The target was E2 family protein E from Bacillota, possibly a single domain of it.

Target sequence (residues unprefixed): MPLLEDDEQYLTEKGWRFEIHEEPERTLLVIKDYQLPSKFTLDMTDVLIIIPRLYPMNPLDMFWVRPEIRLKASGAYPQAADYFENYLGDRWQRFSRHYQWRPNIDSLESHLRVIQNSLERA

Starting antibody Fv (heavy chain H: and light chain L:, each numbered sequentially): VH: EVQLVESGPALVKPTQTLTLTCSFSGFSLDTDGEMVSWIRQPPGKALEWLALIAYVLGKDYITYSSSLKTRLTISKDTSKSQVVLTMTNMDPVDTATYYCARLVFIQDTNAFVFDLWGRGTLVTVSS VL: QPVLTQPPSASGTPGQRVTISCSGSSSFIDANRISWYQQVPGTAPKLLIYGDDKRASGVPDRFSGSKSATSASLAISGLQSEDEADYYCAAFDSIGSDTTVFGGGTKLTVL

The predicted pose of the binder on its target:
Amino acid sequence: MPLLEDDEQYLTEKGWRFEIHEEPERTLLVIKDYQLPSKFTLDMTDVLIIIPRLYPMNPLDMFWVRPEIRLKASGAYPQAADYFENYLGDRWQRFSRHYQWRPNIDSLESHLRVIQNSLERA
Amino acid sequence: EVQLVESGPALVKPTQTLTLTCSFSGFSLDTDGEMVSWIRQPPGKALEWLALIAYVLGKDYITYSSSLKTRLTISKDTSKSQVVLTMTNMDPVDTATYYCARLVFIQDTNAFVFDLWGRGTLVTVSS
Amino acid sequence: QPVLTQPPSASGTPGQRVTISCSGSSSFIDANRISWYQQVPGTAPKLLIYGDDKRASGVPDRFSGSKSATSASLAISGLQSEDEADYYCAAFDSIGSDTTVFGGGTKLTVL
């Protein structure tokens, strides 16, 4: 399933490299080389967003990263980020983050903003 | 006010096609975010979800139970406020009470729930 | 396919507290909000709990829901004879197939 036109335009305007991987009932969007705050063990990682078929009625929720990241200072995984799942033949670190979704307002753009804020506050 | 009522044959012979109609009032399936499902329950057994029809961003979306999708067709007639379920090649194991139900998204929790159910219609599949 | 597992039966005496469990994979339980339905024999199911722990309108406060990493629970305190019914947990699969998953149901008997 292709991205919504506004979502694809947003990604392109921001200059992110991304891959679209279609599965029968959902789309896996991978943002490549996402820049990370300096407190993490890597400077960048890939970010996976799962886009369900009923999006934007069905929320965007959580995000996944590969390679895995830890906090430099403690060596620990960030809060609620110590579980891994298999997508696209690879093992991805899950960031369990939830927020109130508003189907007529929220979008890929607002979800990416939540992701950025989550990483900054981790 | 907001209601759903199932209708269709009480008795179907094996191999026949079942057609069920869900007549509803108080909402429309040409309004963004409105969703209806069919669920069945064999006598004394668990609820089994069958299909969903939803209207999102000006488009119809349809999903089916993966185990039954080759036998199911869901459609709507918005002018009649009806959703129609067709199930082919009926078998005695398909004997069940069939429900239609409204699925709603509750924004404060991000929950999808069936907030309103029809009374159900019993369909018996017998020679 | 995601599965929600419930015990097939539960029982209690009037005034006691009963809990009914609903188990699933960590990923499914984390991604999705759990709801609970009550079905009195011969009637359609009725929504009791949504969003893991919120009571639907008109549901007494002796019904409560909770969720952990791999399971959800429905608790009924102050058990009454009219609570004798079948109870189903359910969730909409928001990261998978856009389908609803029901648990197998629990028949609650009030002794």
């Amino acid at each position: 399933m292709p991205l919504l036109e506004d979502d694809e335009q947003y990604l392109t305007e921001k200059g992110w490299r991304f891959e679209i991987h279609e599965e029968p009932e959902r789309t896996l969007l991978v943002i490549k080389d996402y820049q990370l705050p300096s407190k993490f063990t890597l400077d960048m990682t890939d970010v996976l967003i799962i886009i369900p078929r009923l999006y934007p009625m069905n929320p965007l929720d959580m995000f996944w990263v590969r390679p895995e990241i830890r906090l430099k200072a403690s060596g620990a995984y960030p809060q609620a980020a110590d579980y891994f799942e298999n997508y696209l033949g690879d093992r991805w670190q899950r960031f369990s983050r939830h927020y109130q979704w508003r189907p007529n307002i929220d979008s890929l753009e607002s979800h990416l903003r939540v992701i950025q804020n989550s990483l900054e506050r981790a | 006010e907001v209601q759903l009522v199932e209708s269709g044959p009480a008795l179907v012979k094996p191999t026949q096609t079942l057609t069920l109609t869900c007549s509803f009032s108080g909402f429309s399936l040409d309004t963004d975010g409105e969703m209806v499902s069919w669920i069945r329950q064999p006598p004394g057994k668990a609820l089994e979800w069958l299909a969903l029809i939803a209207y999102v961003l000006g488009k119809d979306y349809i999903t089916y139970s993966s185990s039954l999708k080759t036998r199911l067709t869901i459609s709507k007639d918005t002018s009649k406020s009806q959703v129609v379920l067709t199930m082919t090649n009926m078998d005695p194991v398909d004997t069940a009470t069939y429900y239609c139900a409204r699925l709603v998204f509750i924004q404060d929790t991000n929950a999808f729930v069936f907030d309103l159910w029809g009374r159900g219609t019993l369909v018996t599949v017998s020679s | 396919q995601p599965v929600l597992t419930q015990p097939p039966s539960a029982s209690g005496t009037p005034g006691q507290r009963v809990t009914i469990s609903c188990s699933g994979s960590s990923s499914f339980i984390d991604a999705n909000r759990i709801s609970w339905y009550q079905q009195v024999p011969g009637t359609a199911p009725k929504l009791l709990i949504y969003g893991d722990d919120k009571r639907a309108s008109g549901v007494p406060d002796r019904f409560s829901g909770s969720k952990s990493a791999t399971s959800a629970s429905l608790a009924i305190s102050g058990l009454q004879s009219e609570d004798e019914a079948d109870y189903y947990c359910a969730a909409f699969d928001s990261i998978g197939s856009d389908t609803t998953v029901f648990g197998g149901g629990t028949k609650l008997t009030v002794l």

All structures and all shifts in binding described here were computed, and none was measured.

The first mutant combined G to D at position H:33, in CDR-H1, with Y to K at position H:61, in CDR-H2. Benchmarked against the incumbent, at this point the starting design, it ranked lower for predicted binding. H:33 only grazed M57 before and after, and the lysine lay against L54 as the tyrosine had, while H:F105 lost contact with M57. A positive charge near R53 or the loss of glycine's flexibility may have hurt, but the changes were not tested apart. Both were dropped.

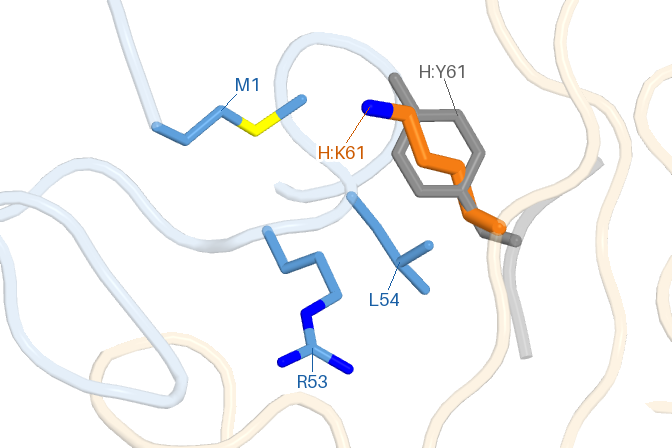
Y to K at position H:61 beside M1, R53 and L54, with the old side chain gray, the new one orange and the target's residues blue. Only one of the repeated predictions is pictured each time, with dashes for its possible hydrogen bonds; the description keeps to bonds found in a majority of the models.

After S to G at position L:27, in CDR-L1, predicted binding was stronger. The serine had only brushed E85 and R94, both in target strands, whereas the glycine made a backbone hydrogen bond to R94. Removing the side chain probably let the loop settle against the arginine. Elsewhere, framework residue H:T63 gained a hydrogen bond to R53, and H:F105 left M57. This mutant became the incumbent.

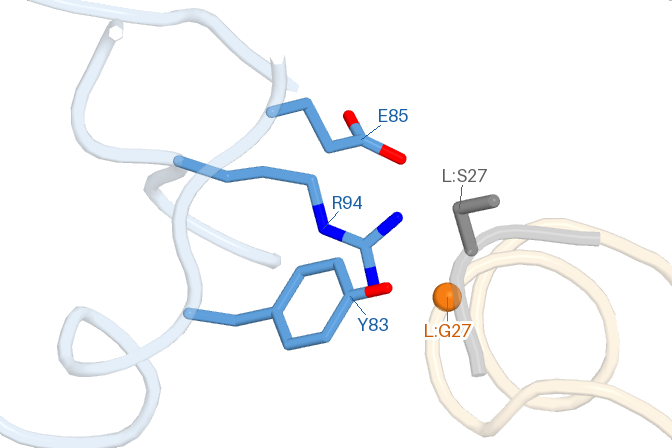
S to G at position L:27, with Y83, E85 and R94.

The binder with S to K at position L:94, in CDR-L3, was predicted to outbind the incumbent. The serine had rested against N58. The lysine made a backbone hydrogen bond to that residue and a salt bridge with D61, so a long, positive side chain plausibly suited this acidic spot. Contacts around R53 also shifted, with L:G96 and L:T99 engaging it as H:I62 and H:T63 let go. The lysine was carried forward alongside L:G27.

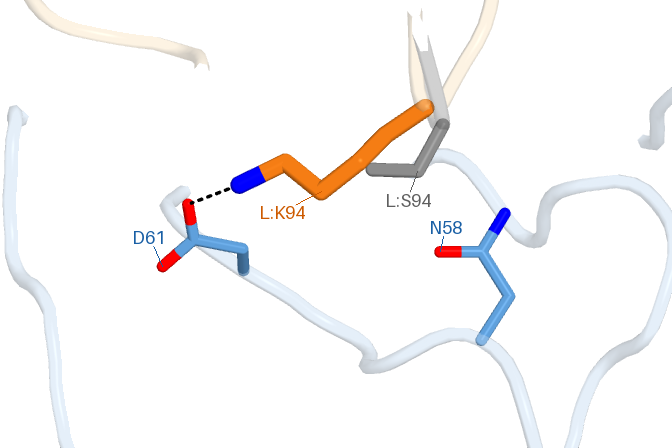
S to K at position L:94, with N58 and D61.

Applied to this binder, Y to E at position H:61 was predicted to be neutral. The glutamate lay against L54 as the tyrosine had and formed no salt bridge with nearby R53. The contact with L54 apparently did not require a ring. The tyrosine stayed.

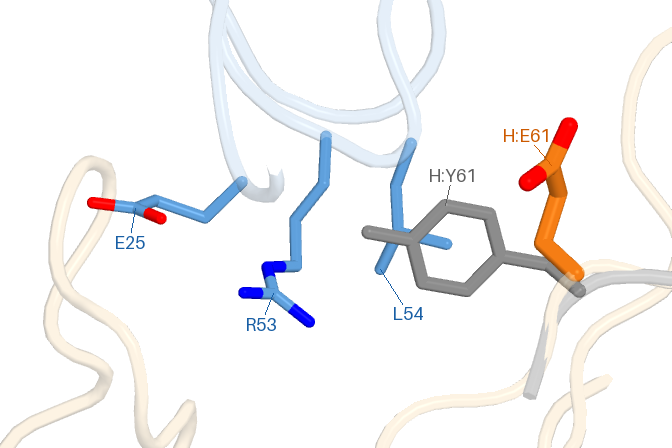
Y to E at position H:61, with E25, R53 and L54.

Set against the incumbent, the mutant with S to L at position L:26, in CDR-L1, ranked equally for predicted binding. The leucine reached Y83, which the serine had hardly met. A hydrophobic side chain is a reasonable partner for a tyrosine ring, but this one brought no evident gain and was not kept.

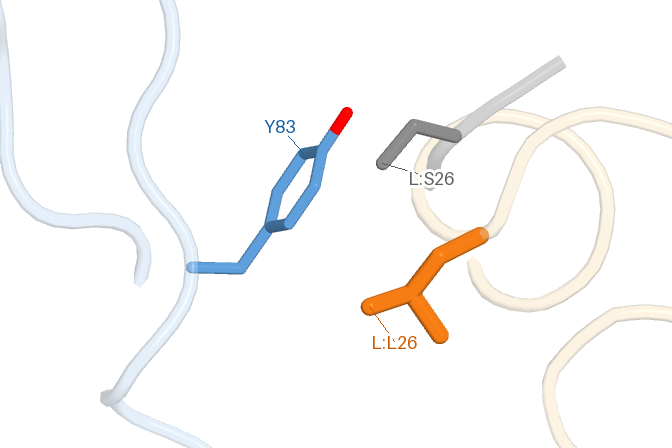
S to L at position L:26, with Y83.

After S to F at position L:26 together with D to E at position L:98, in CDR-L3, modelled binding was stronger. The phenylalanine set its ring against Y83. Where the aspartate had only skimmed R53, the longer glutamate lay along P52, R53 and L54, formed a salt bridge with R53, and hydrogen-bonded to N58 and to the backbone of R53 and L54. L:I95 also gained contact with W64, while L:K94 lost its salt bridge with D61. Either change could have supplied the improvement, and both passed into the new incumbent.

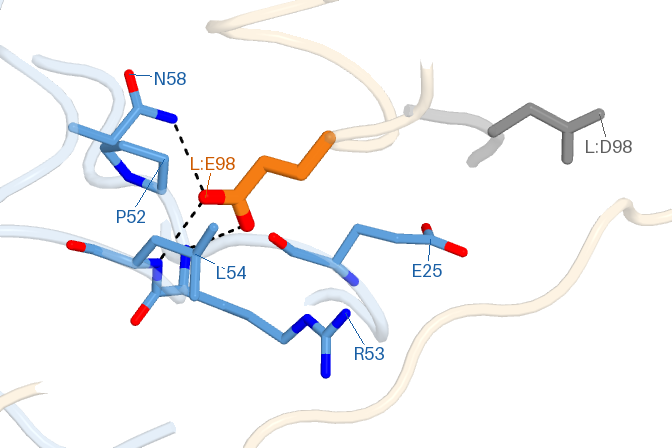
D to E at position L:98, with the old binder laid onto the new pose and E25, P52, R53, L54 and N58 drawn.

The binder with F to L at position H:112, in CDR-H3, and D to E at position L:30, in CDR-L1, matched the incumbent in predicted binding. The phenylalanine had covered M57, N58 and P59, and the smaller leucine reached only N58, though H:F105 picked up M57 and W101. The glutamate preserved the aspartate's salt bridge with R94 and its side-chain hydrogen bonds to S96 and H98, suggesting that either acid could serve there. Neither change was adopted.

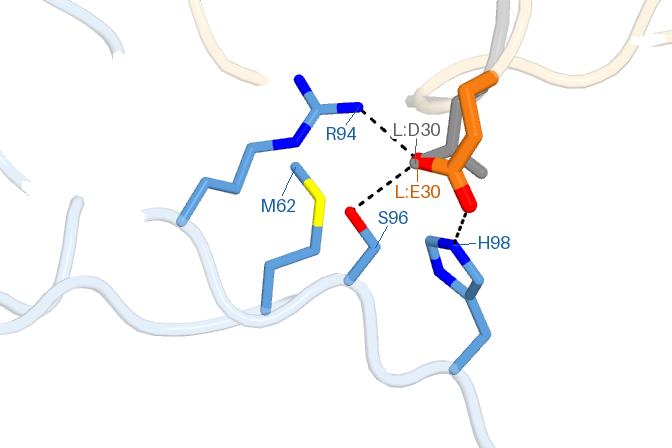
D to E at position L:30, with M62, R94, S96 and H98.

Applied together, D to W at position L:30 and S to D at position L:97, in CDR-L3, were predicted to be detrimental to binding. The tryptophan kept only the backbone hydrogen bond to H98, giving up the salt bridge with R94 and the side-chain bonds to S96 and H98. The new aspartate pressed against E25, which the serine had scarcely reached, bringing like charges together. Both the lost polar network and that repulsion were plausible causes, and the incumbent stood.

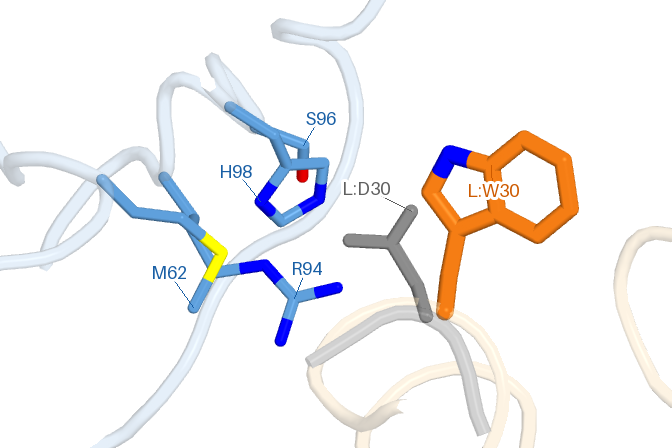
D to W at position L:30, with M62, R94, S96 and H98.

Compared with the incumbent, the mutant with D to N at position H:108, in CDR-H3, ranked equally for computed binding. The aspartate had been at the edge of contact with Q100, and the asparagine made a backbone hydrogen bond to it. Neither that bond nor the removal of the charge seemed to matter, and the aspartate remained.

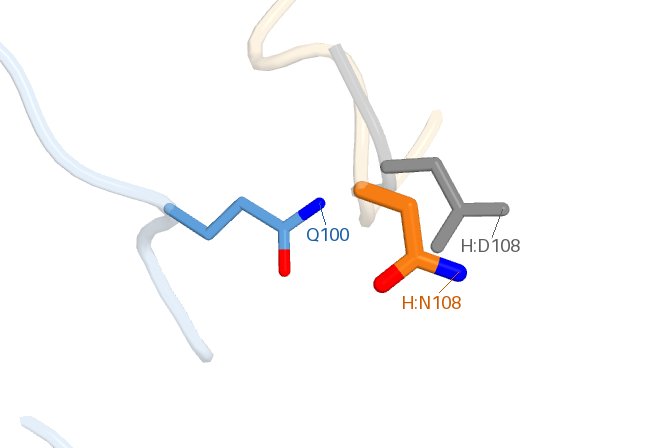
D to N at position H:108, with Q100.

After Y to F at position H:61, predicted binding was about the same. Both rings lay against R53 and L54, so the tyrosine's hydroxyl appeared dispensable. The incumbent was unchanged.

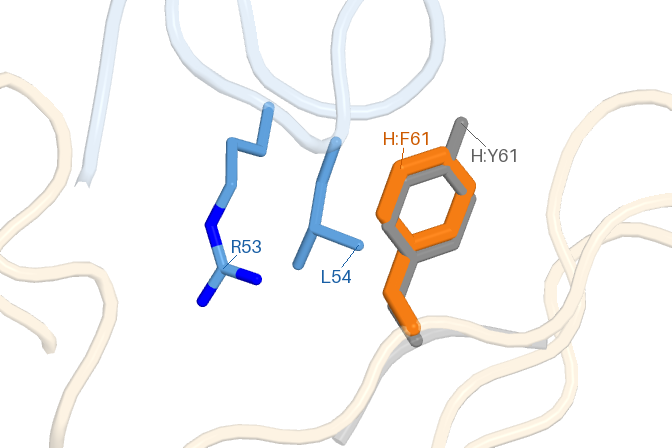
Y to F at position H:61, with R53 and L54.

The binder with N to V at position H:110, in CDR-H3, was predicted to match the incumbent. The asparagine had nestled against P59 and W101 and hydrogen-bonded to the backbone of Y99 and W101. Valine, which has no polar side-chain atoms, retained only P59. The contacts did not explain why this loss cost so little. The change was set aside.

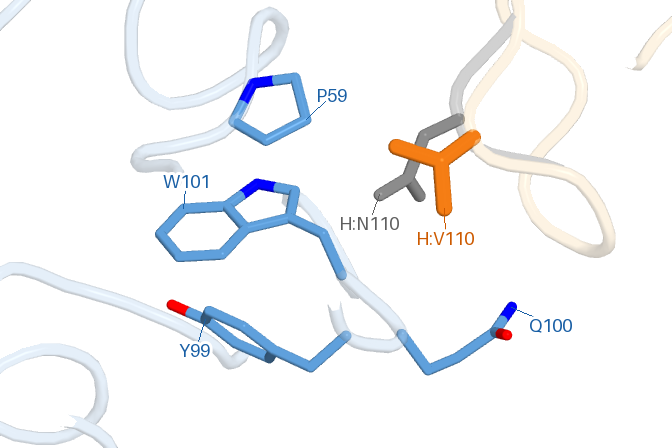
N to V at position H:110, with P59, Y99, Q100 and W101.

Reverting E to D at position L:98 was predicted to be neutral for binding. The glutamate's network with P52, R53, L54 and N58 shrank to a backbone hydrogen bond to R53, and L:I95 lost W64. Since this mutant still carried L:F26, it pointed indirectly to the phenylalanine as the more useful half of the earlier pair. The incumbent kept its glutamate.

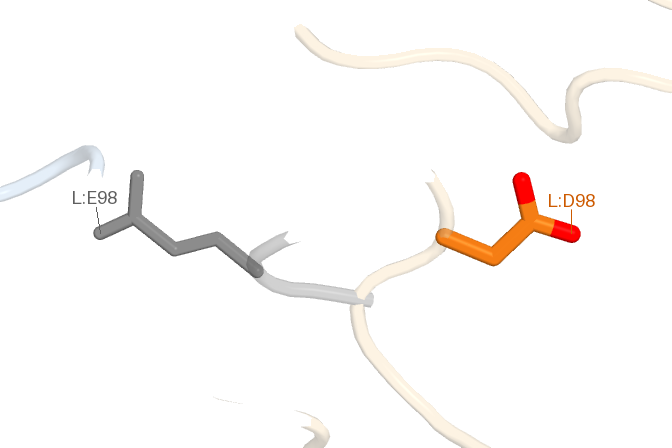
E to D at position L:98, with the old binder laid onto the new pose and no target residue close enough to draw.

Benchmarked against the incumbent, the mutant with Q to E at position H:107, in CDR-H3, and K to S at position L:94 ranked equally for predicted binding. The glutamate held on to P103 and traded contact with R102 for a backbone hydrogen bond to Q100. The serine made the same backbone bond to N58 as the lysine. With the D61 salt bridge already absent from the incumbent, the lysine may have had little left to contribute, although the partner change could have masked a loss. Neither was carried forward.

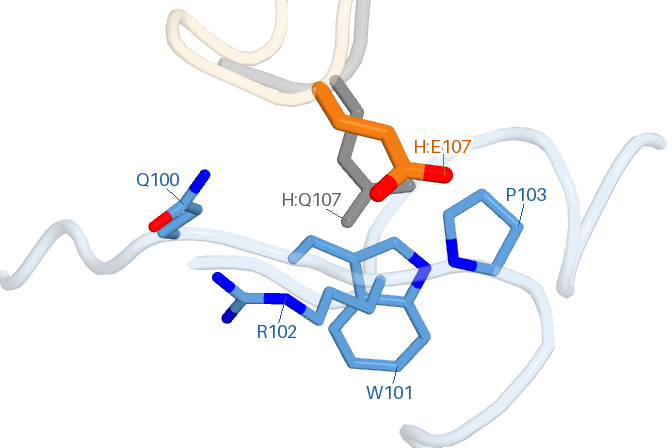
Q to E at position H:107, with Q100, W101, R102 and P103.

After N to L at position H:110, modelled binding was about the same. The leucine lay against P59 and H98 and, like valine, gave up the hydrogen bonds to the target's backbone, while H:F105 gained M57 and W101. Nonpolar contact with P59, common to all the residues tried here, may have been sufficient. The asparagine stayed.

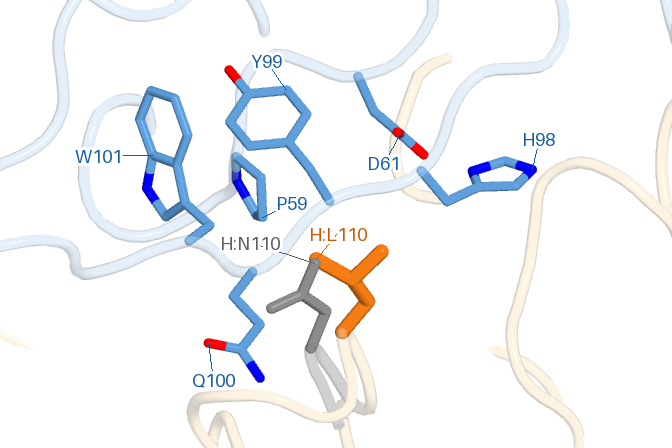
N to L at position H:110, with P59, D61, H98, Y99, Q100 and W101.

The binder with Y to M at position H:61 matched the incumbent in predicted binding. The flexible methionine kept R53 and L54 and also reached the target's N-terminal M1, without evident benefit. This again suggested a tolerant position, and the tyrosine was retained.

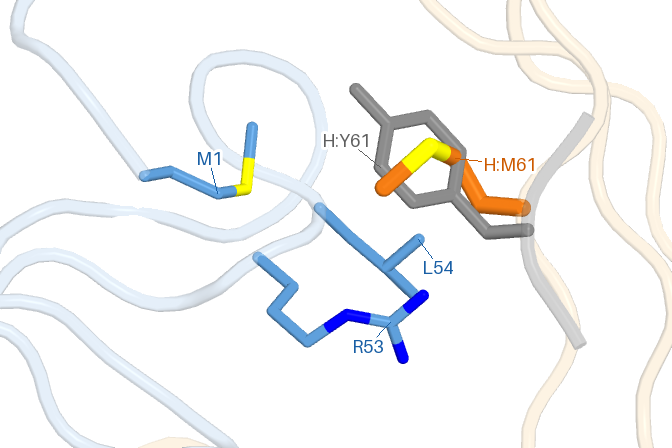
Y to M at position H:61, with M1, R53 and L54.

Applied to the incumbent, V to I at position H:56, in CDR-H2, was predicted to be neutral. The valine had touched both L54 and M57, and the isoleucine touched only M57. Either branched hydrophobic residue seemed adequate beside the methionine, and the valine remained.

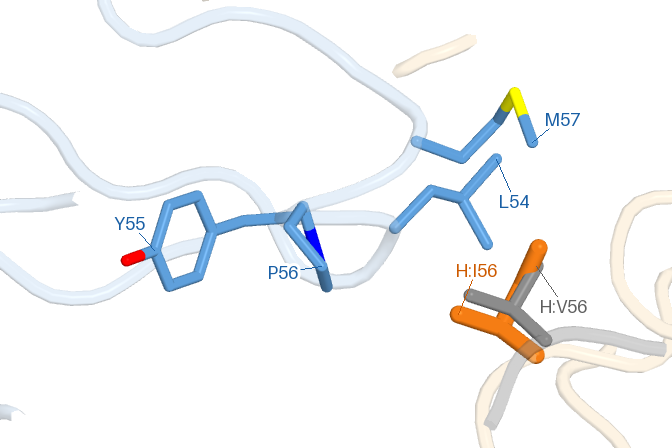
V to I at position H:56, with L54, Y55, P56 and M57.

Set against the incumbent, the mutant with D to K at position H:108 and F to R at position L:26 ranked equally for predicted binding. The lysine stayed as marginal to Q100 as the aspartate had been. The arginine preserved the contact with Y83 and added a salt bridge with D82. Its flat guanidinium group and its charge may have stood in for the phenylalanine ring. Neither change was kept.

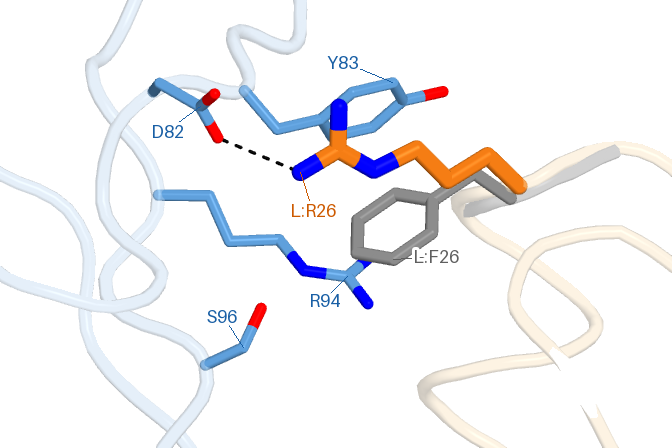
F to R at position L:26, with D82, Y83, R94 and S96.

The best design overall carried S to F at position L:26, S to G at position L:27, S to K at position L:94 and D to E at position L:98, with the heavy chain untouched. Its predicted binding was far better than that of the starting design, and its interface was modelled with confidence.

Final sequence: VH: EVQLVESGPALVKPTQTLTLTCSFSGFSLDTDGEMVSWIRQPPGKALEWLALIAYVLGKDYITYSSSLKTRLTISKDTSKSQVVLTMTNMDPVDTATYYCARLVFIQDTNAFVFDLWGRGTLVTVSS VL: QPVLTQPPSASGTPGQRVTISCSGSFGFIDANRISWYQQVPGTAPKLLIYGDDKRASGVPDRFSGSKSATSASLAISGLQSEDEADYYCAAFDKIGSETTVFGGGTKLTVL

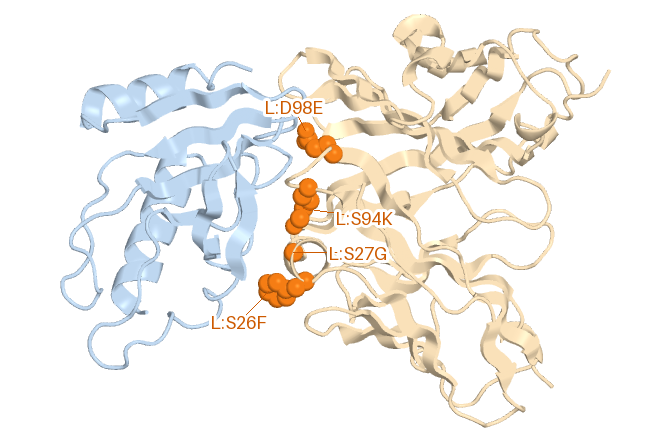
The whole final complex, with the target pale blue, the binder pale orange and the side chains that differ from the start as orange spheres.

The predictions favored a binder whose CDR-L1 fitted closely against Y83, R94, S96 and H98. That meant glycine at L:27, with its backbone bonded to R94, and an acid at L:30, where aspartate and glutamate both served. At L:26 they favored a large side chain against Y83: phenylalanine was part of an improvement and arginine appeared to substitute, whereas leucine did no better than serine.

Along the target loop from P52 to M62, the favored design combined polar contacts from CDR-L3 with hydrophobic cover from the heavy chain. Lysine at L:94 improved predicted binding when it reached D61 but seemed replaceable later, and either acid sufficed at L:98 beside R53. H:V56, H:L57, H:F105 and H:F112 covered L54, P56, M57 and P59, while H:Q107 and H:N110 met the loop from Y99 to P103. H:61, H:108 and H:110 tolerated varied side chains, and extra contacts there did not raise predicted binding.

The combinations to avoid were tryptophan at L:30 with aspartate at L:97, next to E25, and aspartate at H:33 with lysine at H:61, next to R53. Each was predicted to weaken binding as a pair, so neither member could be blamed alone.